# Side-chain swaps in a nanobody directed at a YtzH-like protein

The helical site on this YtzH-like protein from Bacillaceae mixes nonpolar side chains with charged and polar ones. A binder must cover the former while compensating the latter for the water they lose. The structures and binding outcomes described here were computed, and no affinity measurement supports them.

Target sequence: MTLTTNHLLTLLQDILHEQSSELQADVSEYQQIKRLVKTMMANNSISNETLLQLLPEIYNYGRLGENAQNMEELIHSNKDNIEQWLHAIDETTLQ

Starting nanobody sequence: EVQLQASGGGLVQAGGSLRLSCAASGSTDDIAIMAWYRQSPGKERELVAKSIDGMTTYADSVKGRFTISNDAAKNTVDLQMNSLKPEDTAVYYCNALVFVVVGSRGYFVNVWGQGTQVTVSS

Folding the sequences together gives this model.
Amino acid sequence: MTLTTNHLLTLLQDILHEQSSELQADVSEYQQIKRLVKTMMANNSISNETLLQLLPEIYNYGRLGENAQNMEELIHSNKDNIEQWLHAIDETTLQ
Amino acid sequence: EVQLQASGGGLVQAGGSLRLSCAASGSTDDIAIMAWYRQSPGKERELVAKSIDGMTTYADSVKGRFTISNDAAKNTVDLQMNSLKPEDTAVYYCNALVFVVVGSRGYFVNVWGQGTQVTVSS
């Protein structure tokens, strides 16, 4: 399970980093963000309290992005949030 | 607001079958996980099966006998129970993990339906 959790977090990290770097996204990426968060919630596998508290925010970002008319604006307005989420993911995966 | 309605319980002889159904109403985009739990007299409520985007998980005691299926378009989850045993006698509960936005913040919340009694006679 630990290897599976790190795999999920690596996938989430890759999506978020690419979106922030390119200021581009598509609906399927936001759907994947939602799915990754749902899977981590269902597995009860996140022990880092900071990341655990951020999961609802990441999920909401996925929900908003899935329905966004302007994904570039959504990513831009969330750049500080994405950086915070990426930092928390790094802290969790350094075991 | 999400509400859960469970149905399909009843009395059945050992070896028989029942199908439980759970329907969610309200905002369907806010439902993250749907599951079935059960509680026998004198015991704690236990997970029977859950479904996340087609990925299924079962309690060891029901593997091979019970099948969870969901229709993401209708936000329903059914539990097909075959080869029923007296130890399957319990109140069965539908459960969902939903996402709720209050003001500018979002939260995951567990929502429970009303239980439906399943009784398996020997």
């Amino acid at each position: 399970m630990t290897l599976t959790t790190n795999h999920l977090l690596t996938l989430l990290q890759d999506i978020l980093h690419e979106q922030s770097s390119e200021l581009q996204a598509d609906v399927s990426e936001y759907q994947q963000i939602k799915r990754l968060v749902k899977t981590m919630m269902a597995n009860n596998s996140i022990s880092n309290e900071t990341l655990l508290q951020l999961l609802p925010e990441i999920y909401n970002y996925g929900r908003l992005g899935e329905n966004a008319q302007n994904m570039e604006e959504l990513i831009h307005s969330n750049k500080d949030n994405i950086e915070q989420w990426l930092h928390a993911i790094d802290e969790t995966t350094l075991q | 607001e999400v509400q859960l309605q469970a149905s399909g319980g009843g009395l059945v002889q050992a070896g028989g079958s029942l199908r439980l159904s759970c329907a969610a109403s309200g905002s369907t985009d806010d439902i993250a996980i749907m599951a079935w739990y059960r509680q026998s007299p004198g015991k704690e409520r236990e997970l029977v099966a859950k479904s996340i985007d087609g990925m299924t998980t079962y309690a060891d005691s029901v593997k091979g006998r019970f099948t969870i299926s969901n229709d993401a378009a209708k936000n329903t989850v059914d539990l097909q129970m075959n080869s029923l045993k007296p130890e399957d006698t319990a109140v069965y509960y539908c459960n969902a993990l939903v996402f709720v936005v209050v003001g500018s913040r979002g939260y995951f919340v567990n929502v429970w339906g009303q239980g439906t009694q399943v009784t398996v006679s020997s």

Residues are numbered sequentially along each chain, not by an antibody scheme. Each trial altered the parent sequence, meaning the best design up to that point.

## 1. I52V

Predicted binding to the target under I52V was improved. In CDR2, Ile52 had only grazed target Lys38 and Ala42, whereas Val52 packed against Lys38, and binder Ile33 gained contact with target Met41. The change of shape may have let the neighbouring loops settle better. The swap was carried forward.

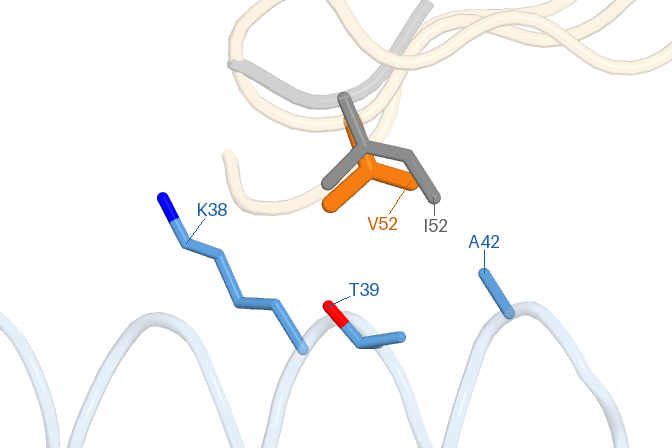
I52V beside target Lys38, Thr39 and Ala42, with the old side chain gray, the new one orange and target residues blue. The close-ups each come from a single predicted structure, whose polar contacts are dashed; the discussion ignores those that don't recur across predictions.

## 2. F108S

For the F108S variant, the computed affinity declined sharply. Phe108 in CDR3 had covered target Val37, Met41, Pro56 and Tyr59, and with serine no reliable pose emerged. A small polar side chain presumably could not shield this hydrophobic patch.

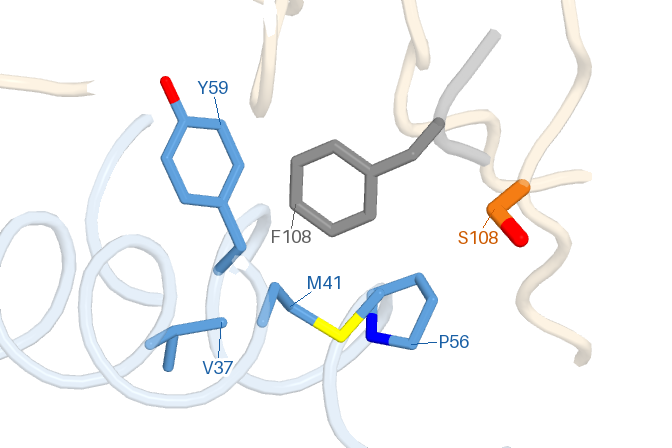
F108S beside target Val37, Met41, Pro56 and Tyr59.

## 3. D30W and Y107I

In the D30W/Y107I variant, the modelled association was far weaker than in the parent sequence. Asp30 in CDR1 had hydrogen-bonded to target Tyr59 and formed a salt bridge with Arg63; tryptophan merely rested against Arg63. Binder position 107 remained marginal, and Ile33 lost target Met41. The missing polar bonds were a plausible cause, though neither swap was tested alone.

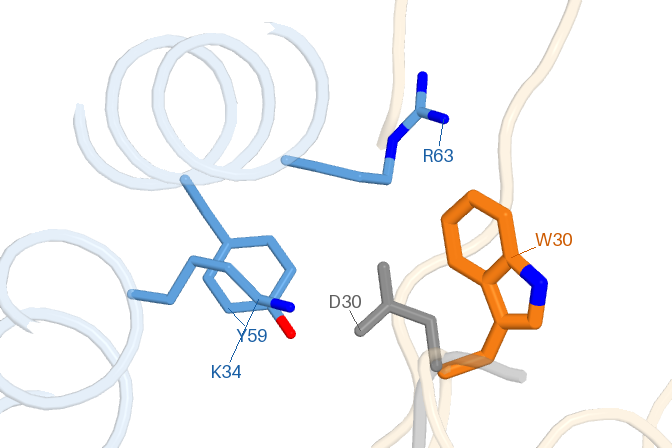
D30W near target Lys34, Tyr59 and Arg63.

## 4. D30N and F99I

Once D30N and F99I were made, the predicted interaction was roughly preserved. Asn30 offered target Arg63 a hydrogen bond in place of the salt bridge, while Ile99 in CDR3 retained target Pro56, Tyr59 and Arg63 but not Asn60. Binder Ala32 gained target Tyr59, and binder Ile33 lost Met41. Neither the charge nor the ring appeared essential, but the parent sequence was retained.

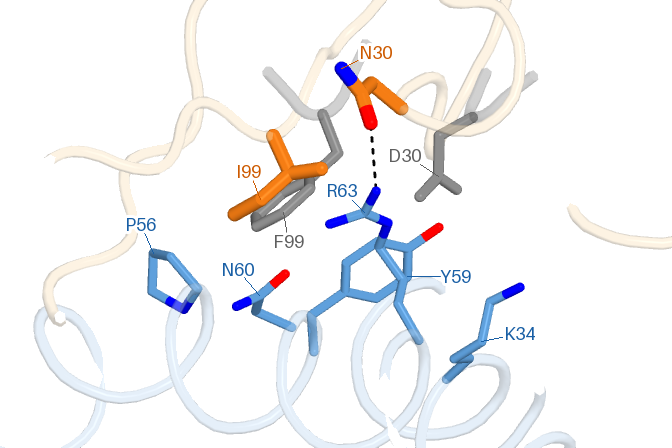
F99I and D30N among target Lys34, Pro56, Tyr59, Asn60 and Arg63.

## 5. D53T and F99S

Predicted binding under D53T and F99S was severely impaired. Asp53 in CDR2 had lain against target Arg35 and paired with Lys38, while binder Phe99 had covered target Pro56, Tyr59, Asn60 and Arg63. The variant could not be placed with confidence, and either loss might have been responsible.

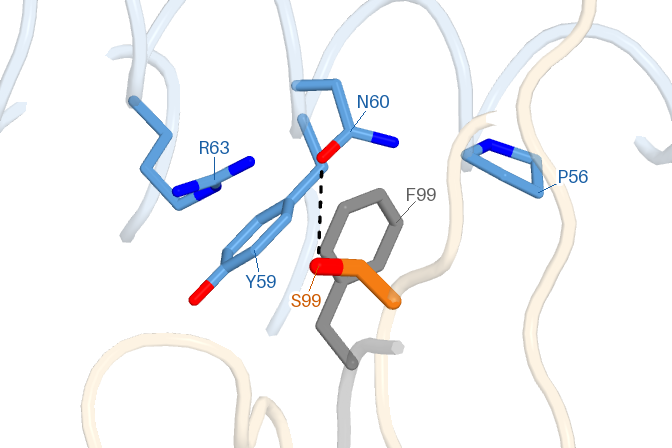
F99S beside target Pro56, Tyr59, Asn60 and Arg63.

## 6. L97M and F108W

For the L97M/F108W variant, the computed affinity fell steeply. Met97 in CDR3 met target Met41 as leucine had, and binder Trp108 kept target Met41, Pro56 and Tyr59 but lost Val37. The larger ring may have fitted poorly, although this modest change did not explain so large a decline.

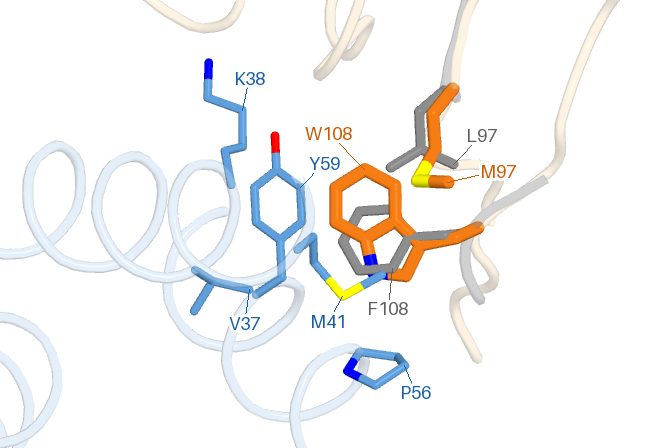
F108W and L97M among target Val37, Lys38, Met41, Pro56 and Tyr59.

## 7. D53W and F99W

In the D53W/F99W variant, the modelled association was much weaker than in the parent sequence. No dependable pose was found. Tryptophan could not reproduce the salt bridge from binder Asp53 to target Lys38, and the added bulk may have crowded both sites.

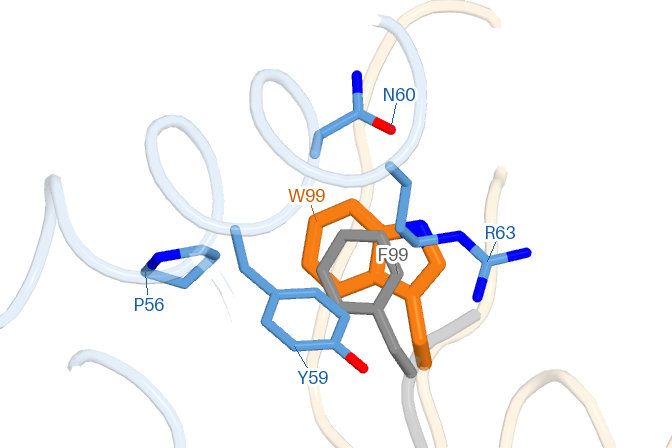
F99W beside target Pro56, Tyr59, Asn60 and Arg63.

## 8. T28I and G106P

Once T28I and G106P were made, the predicted interaction stayed about level. Position 28 in CDR1 made no lasting contact either way. In CDR3, Gly106 had only brushed target Pro56, whereas proline lay against Pro56, Glu57 and Asn60. Binder Asp30 switched its salt bridge from target Arg63 to Lys34. The added packing brought no clear net benefit, and the pair was not adopted.

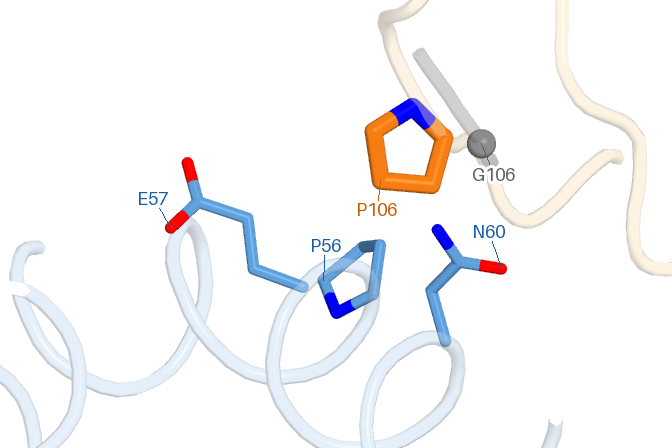
G106P beside target Pro56, Glu57 and Asn60.

## 9. D30F and F99W

Computed binding under D30F and F99W was greatly impaired. Binder Phe30 lost the polar bonds to target Tyr59 and Arg63, and binder Trp99 lost Pro56. Although binder Asp29 took over the salt bridge, Ile33, Lys50 and Val52 each lost a contact with the target, suggesting that the bulky pair disturbed the wider interface.

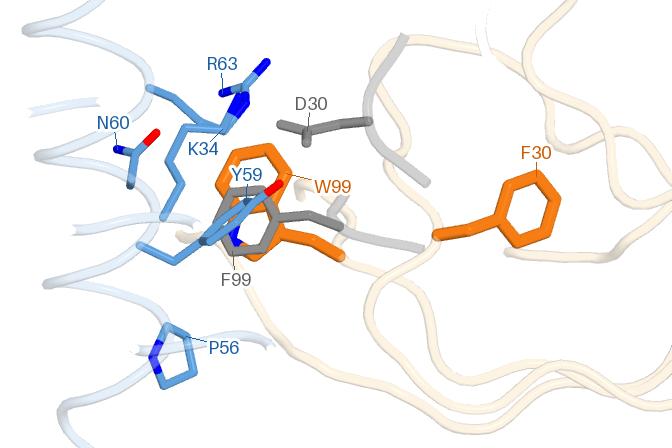
F99W and D30F among target Lys34, Pro56, Tyr59, Asn60 and Arg63.

## 10. D53I

For the D53I variant, the predicted affinity dropped markedly. The nanobody adopted a different pose, in which Ile53 met target Asn60 through packing and a backbone hydrogen bond. This single swap suggested that an aspartate beside positively charged target Arg35 and Lys38 helped fix the binder's orientation.

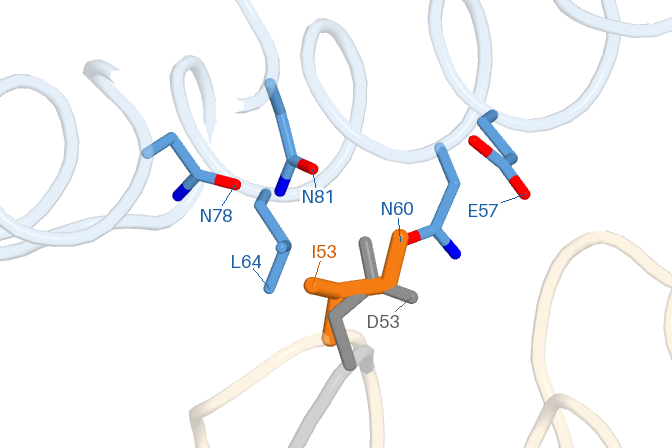
D53I near target Glu57, Asn60 and Leu64, with the old binder laid onto the new pose.

## 11. K50Y

In the K50Y variant, the modelled association was far weaker than in the parent sequence. Lys50 in CDR2 had hydrogen-bonded to the backbone of target Ala42. In a shifted pose, tyrosine instead touched target Met41 and Pro56 and bonded to the backbone of target Leu52. These gains apparently did not repay the shift, which also separated binder Asp30 from its salt bridge and Ile33 from target Met41.

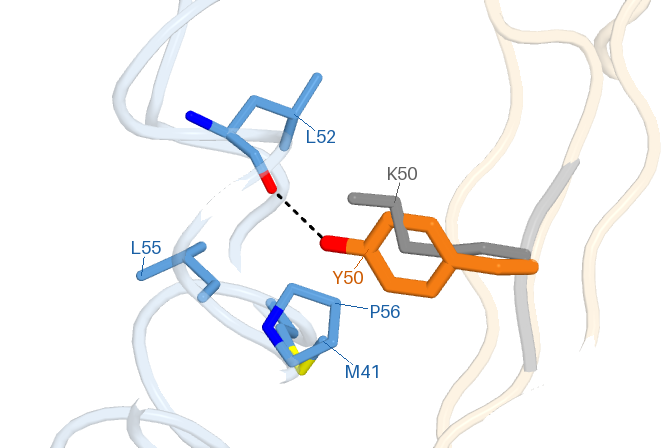
K50Y near target Met41, Leu52, Leu55 and Pro56, with the old binder laid onto the new pose.

## 12. F99Y and Y107F

Once F99Y and Y107F were made, the predicted interaction was badly undermined. Tyr99 kept phenylalanine's contacts and added a hydrogen bond to the backbone of target Pro56. Binder position 107 lost its faint touch on Pro56, and binder Ile33 lost target Met41. These small changes left the size of the decline unexplained.

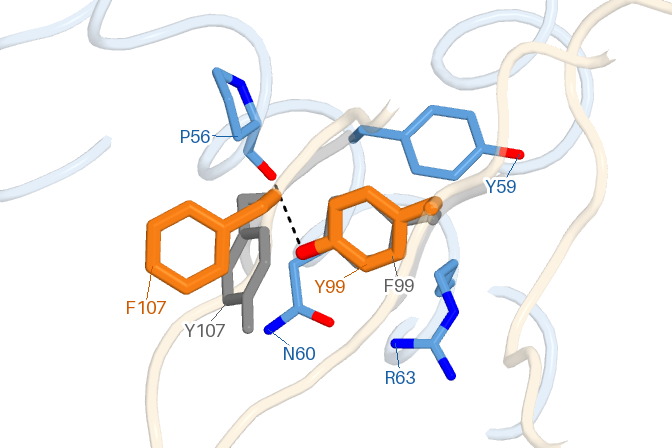
F99Y and Y107F near target Pro56, Tyr59, Asn60 and Arg63.

## 13. D53E and F108I

Computed binding under D53E and F108I was heavily impaired, and no trustworthy pose remained. Glutamate kept the charge suited to target Lys38 but lengthened its reach, while isoleucine removed the flat ring from the patch around target Met41. Their effects could not be separated.

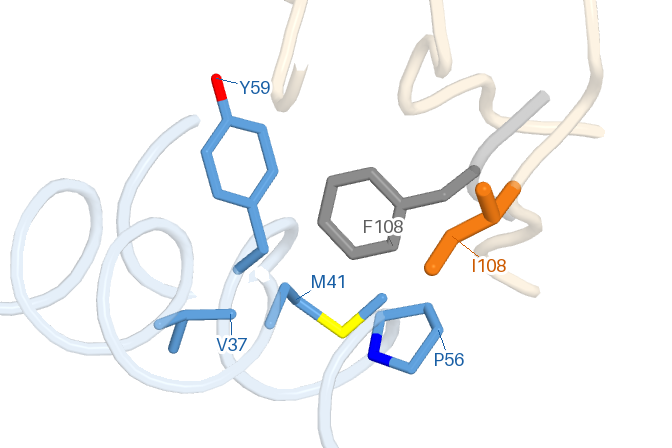
F108I beside target Val37, Met41, Pro56 and Tyr59.

## 14. A32L and G106P

For the A32L/G106P variant, the predicted affinity improved. Ala32 in CDR1 had touched target Lys38, and the longer leucine also reached Tyr59. Binder Pro106 again met target Pro56, Glu57 and Asn60, while binder Phe108 gained target Leu55 and binder Phe99 lost Pro56. Since G106P had been neutral alongside T28I, leucine's added nonpolar contact probably contributed, alone or with proline. Both swaps were carried forward.

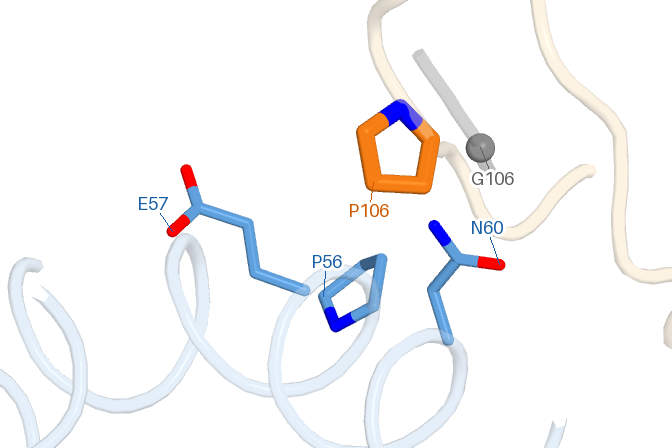
G106P against target Pro56, Glu57 and Asn60.

## 15. P106H and F108A

In the P106H/F108A variant, the modelled association was much weaker than in the parent sequence. His106 kept proline's packing and added hydrogen bonds to target Glu57 and Asn60, but binder Ala108 reached only target Met41. The new polar bonds apparently could not replace the lost hydrophobic cover.

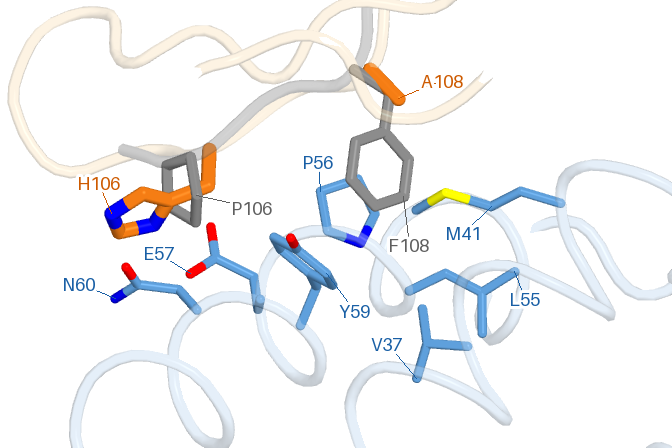
P106H and F108A among target Val37, Met41, Pro56, Glu57 and Asn60.

## 16. V52W and F99L

Once V52W and F99L were made, the predicted interaction was strengthened. Val52 had rested on target Lys38 and Ala42; tryptophan kept both and added packing and a hydrogen bond with Thr39. Binder Asp53 gained packing against Lys38, and binder Leu99 retained target Tyr59, Asn60 and Arg63. The broad indole ring was a plausible contributor, though neither swap was isolated. Both were carried forward.

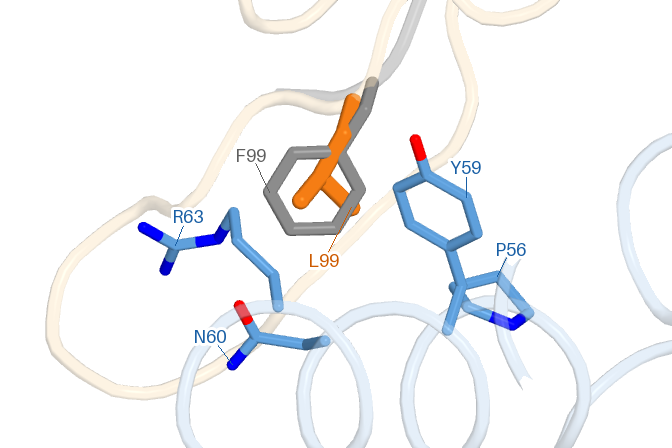
F99L beside target Pro56, Tyr59, Asn60 and Arg63.

## 17. K50M and P106Q

Computed binding under K50M and P106Q was impaired. The pose changed, with binder Met50 against target Pro56 and binder Gln106 hydrogen-bonded to target Ser77, Asn78 and Asn81. Losing lysine's bond to target Ala42, proline's rigidity, or both may have released the earlier arrangement.

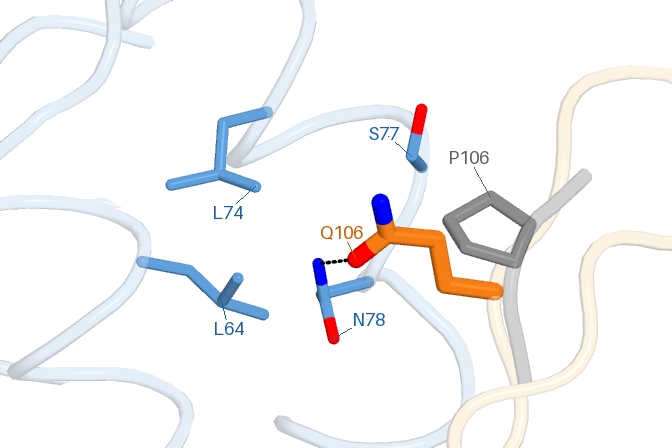
P106Q near target Leu64, Leu74, Ser77 and Asn78, with the old binder laid onto the new pose.

## 18. W52T and F108Y

For the W52T/F108Y variant, the predicted affinity declined sharply. Thr52 kept only target Lys38. Tyr108 hydrogen-bonded to the backbone of target Leu55 but left Val37 and Tyr59, perhaps repositioned by its hydroxyl. Binder Met55 gained target Thr39, while binder Asp53 and Leu97 lost target Arg35 and Met41, respectively. Either swap could have caused the decline.

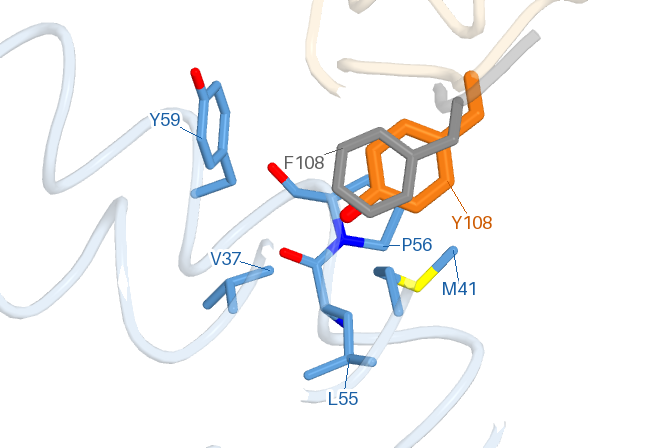
F108Y beside target Val37, Met41, Leu55, Pro56 and Tyr59.

## The final design and what the target favored

The best design came from trial 16 and differed from the start by A32L, I52W, F99L and G106P. Its predicted binding was far better than that of the starting nanobody, and its interface was modelled with confidence.

Final sequence: EVQLQASGGGLVQAGGSLRLSCAASGSTDDILIMAWYRQSPGKERELVAKSWDGMTTYADSVKGRFTISNDAAKNTVDLQMNSLKPEDTAVYYCNALVLVVVGSRPYFVNVWGQGTQVTVSS

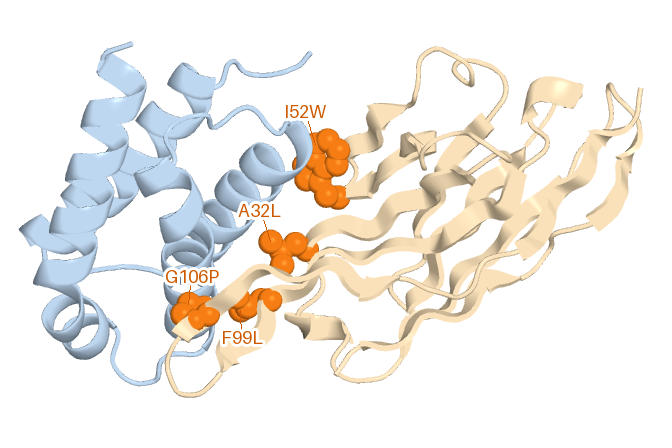
The final complex, with the target pale blue, the binder pale orange and side chains that differ from the start as orange spheres.

The predictions favored a hydrophobic centre held in register by polar contacts. Binder Phe108 covered target Val37, Met41, Leu55, Pro56 and Tyr59, supported by binder Ile33 and Leu97 on Met41. Binder Asp53 supplied a short acidic side chain for target Lys38, and binder Lys50 a hydrogen-bond donor for the target Ala42 backbone. Every variant replacing Phe108, Asp53 or Lys50 fared worse.

Around this centre, on evidence from paired swaps, the predictions favored leucine at binder position 32, tryptophan at 52, proline at 106 and a medium-sized nonpolar residue at 99. They disfavored variants with aromatic residues at 30, or serine, tyrosine or tryptophan at 99, and those that gained hydrogen bonds at the cost of the central packing or the established pose.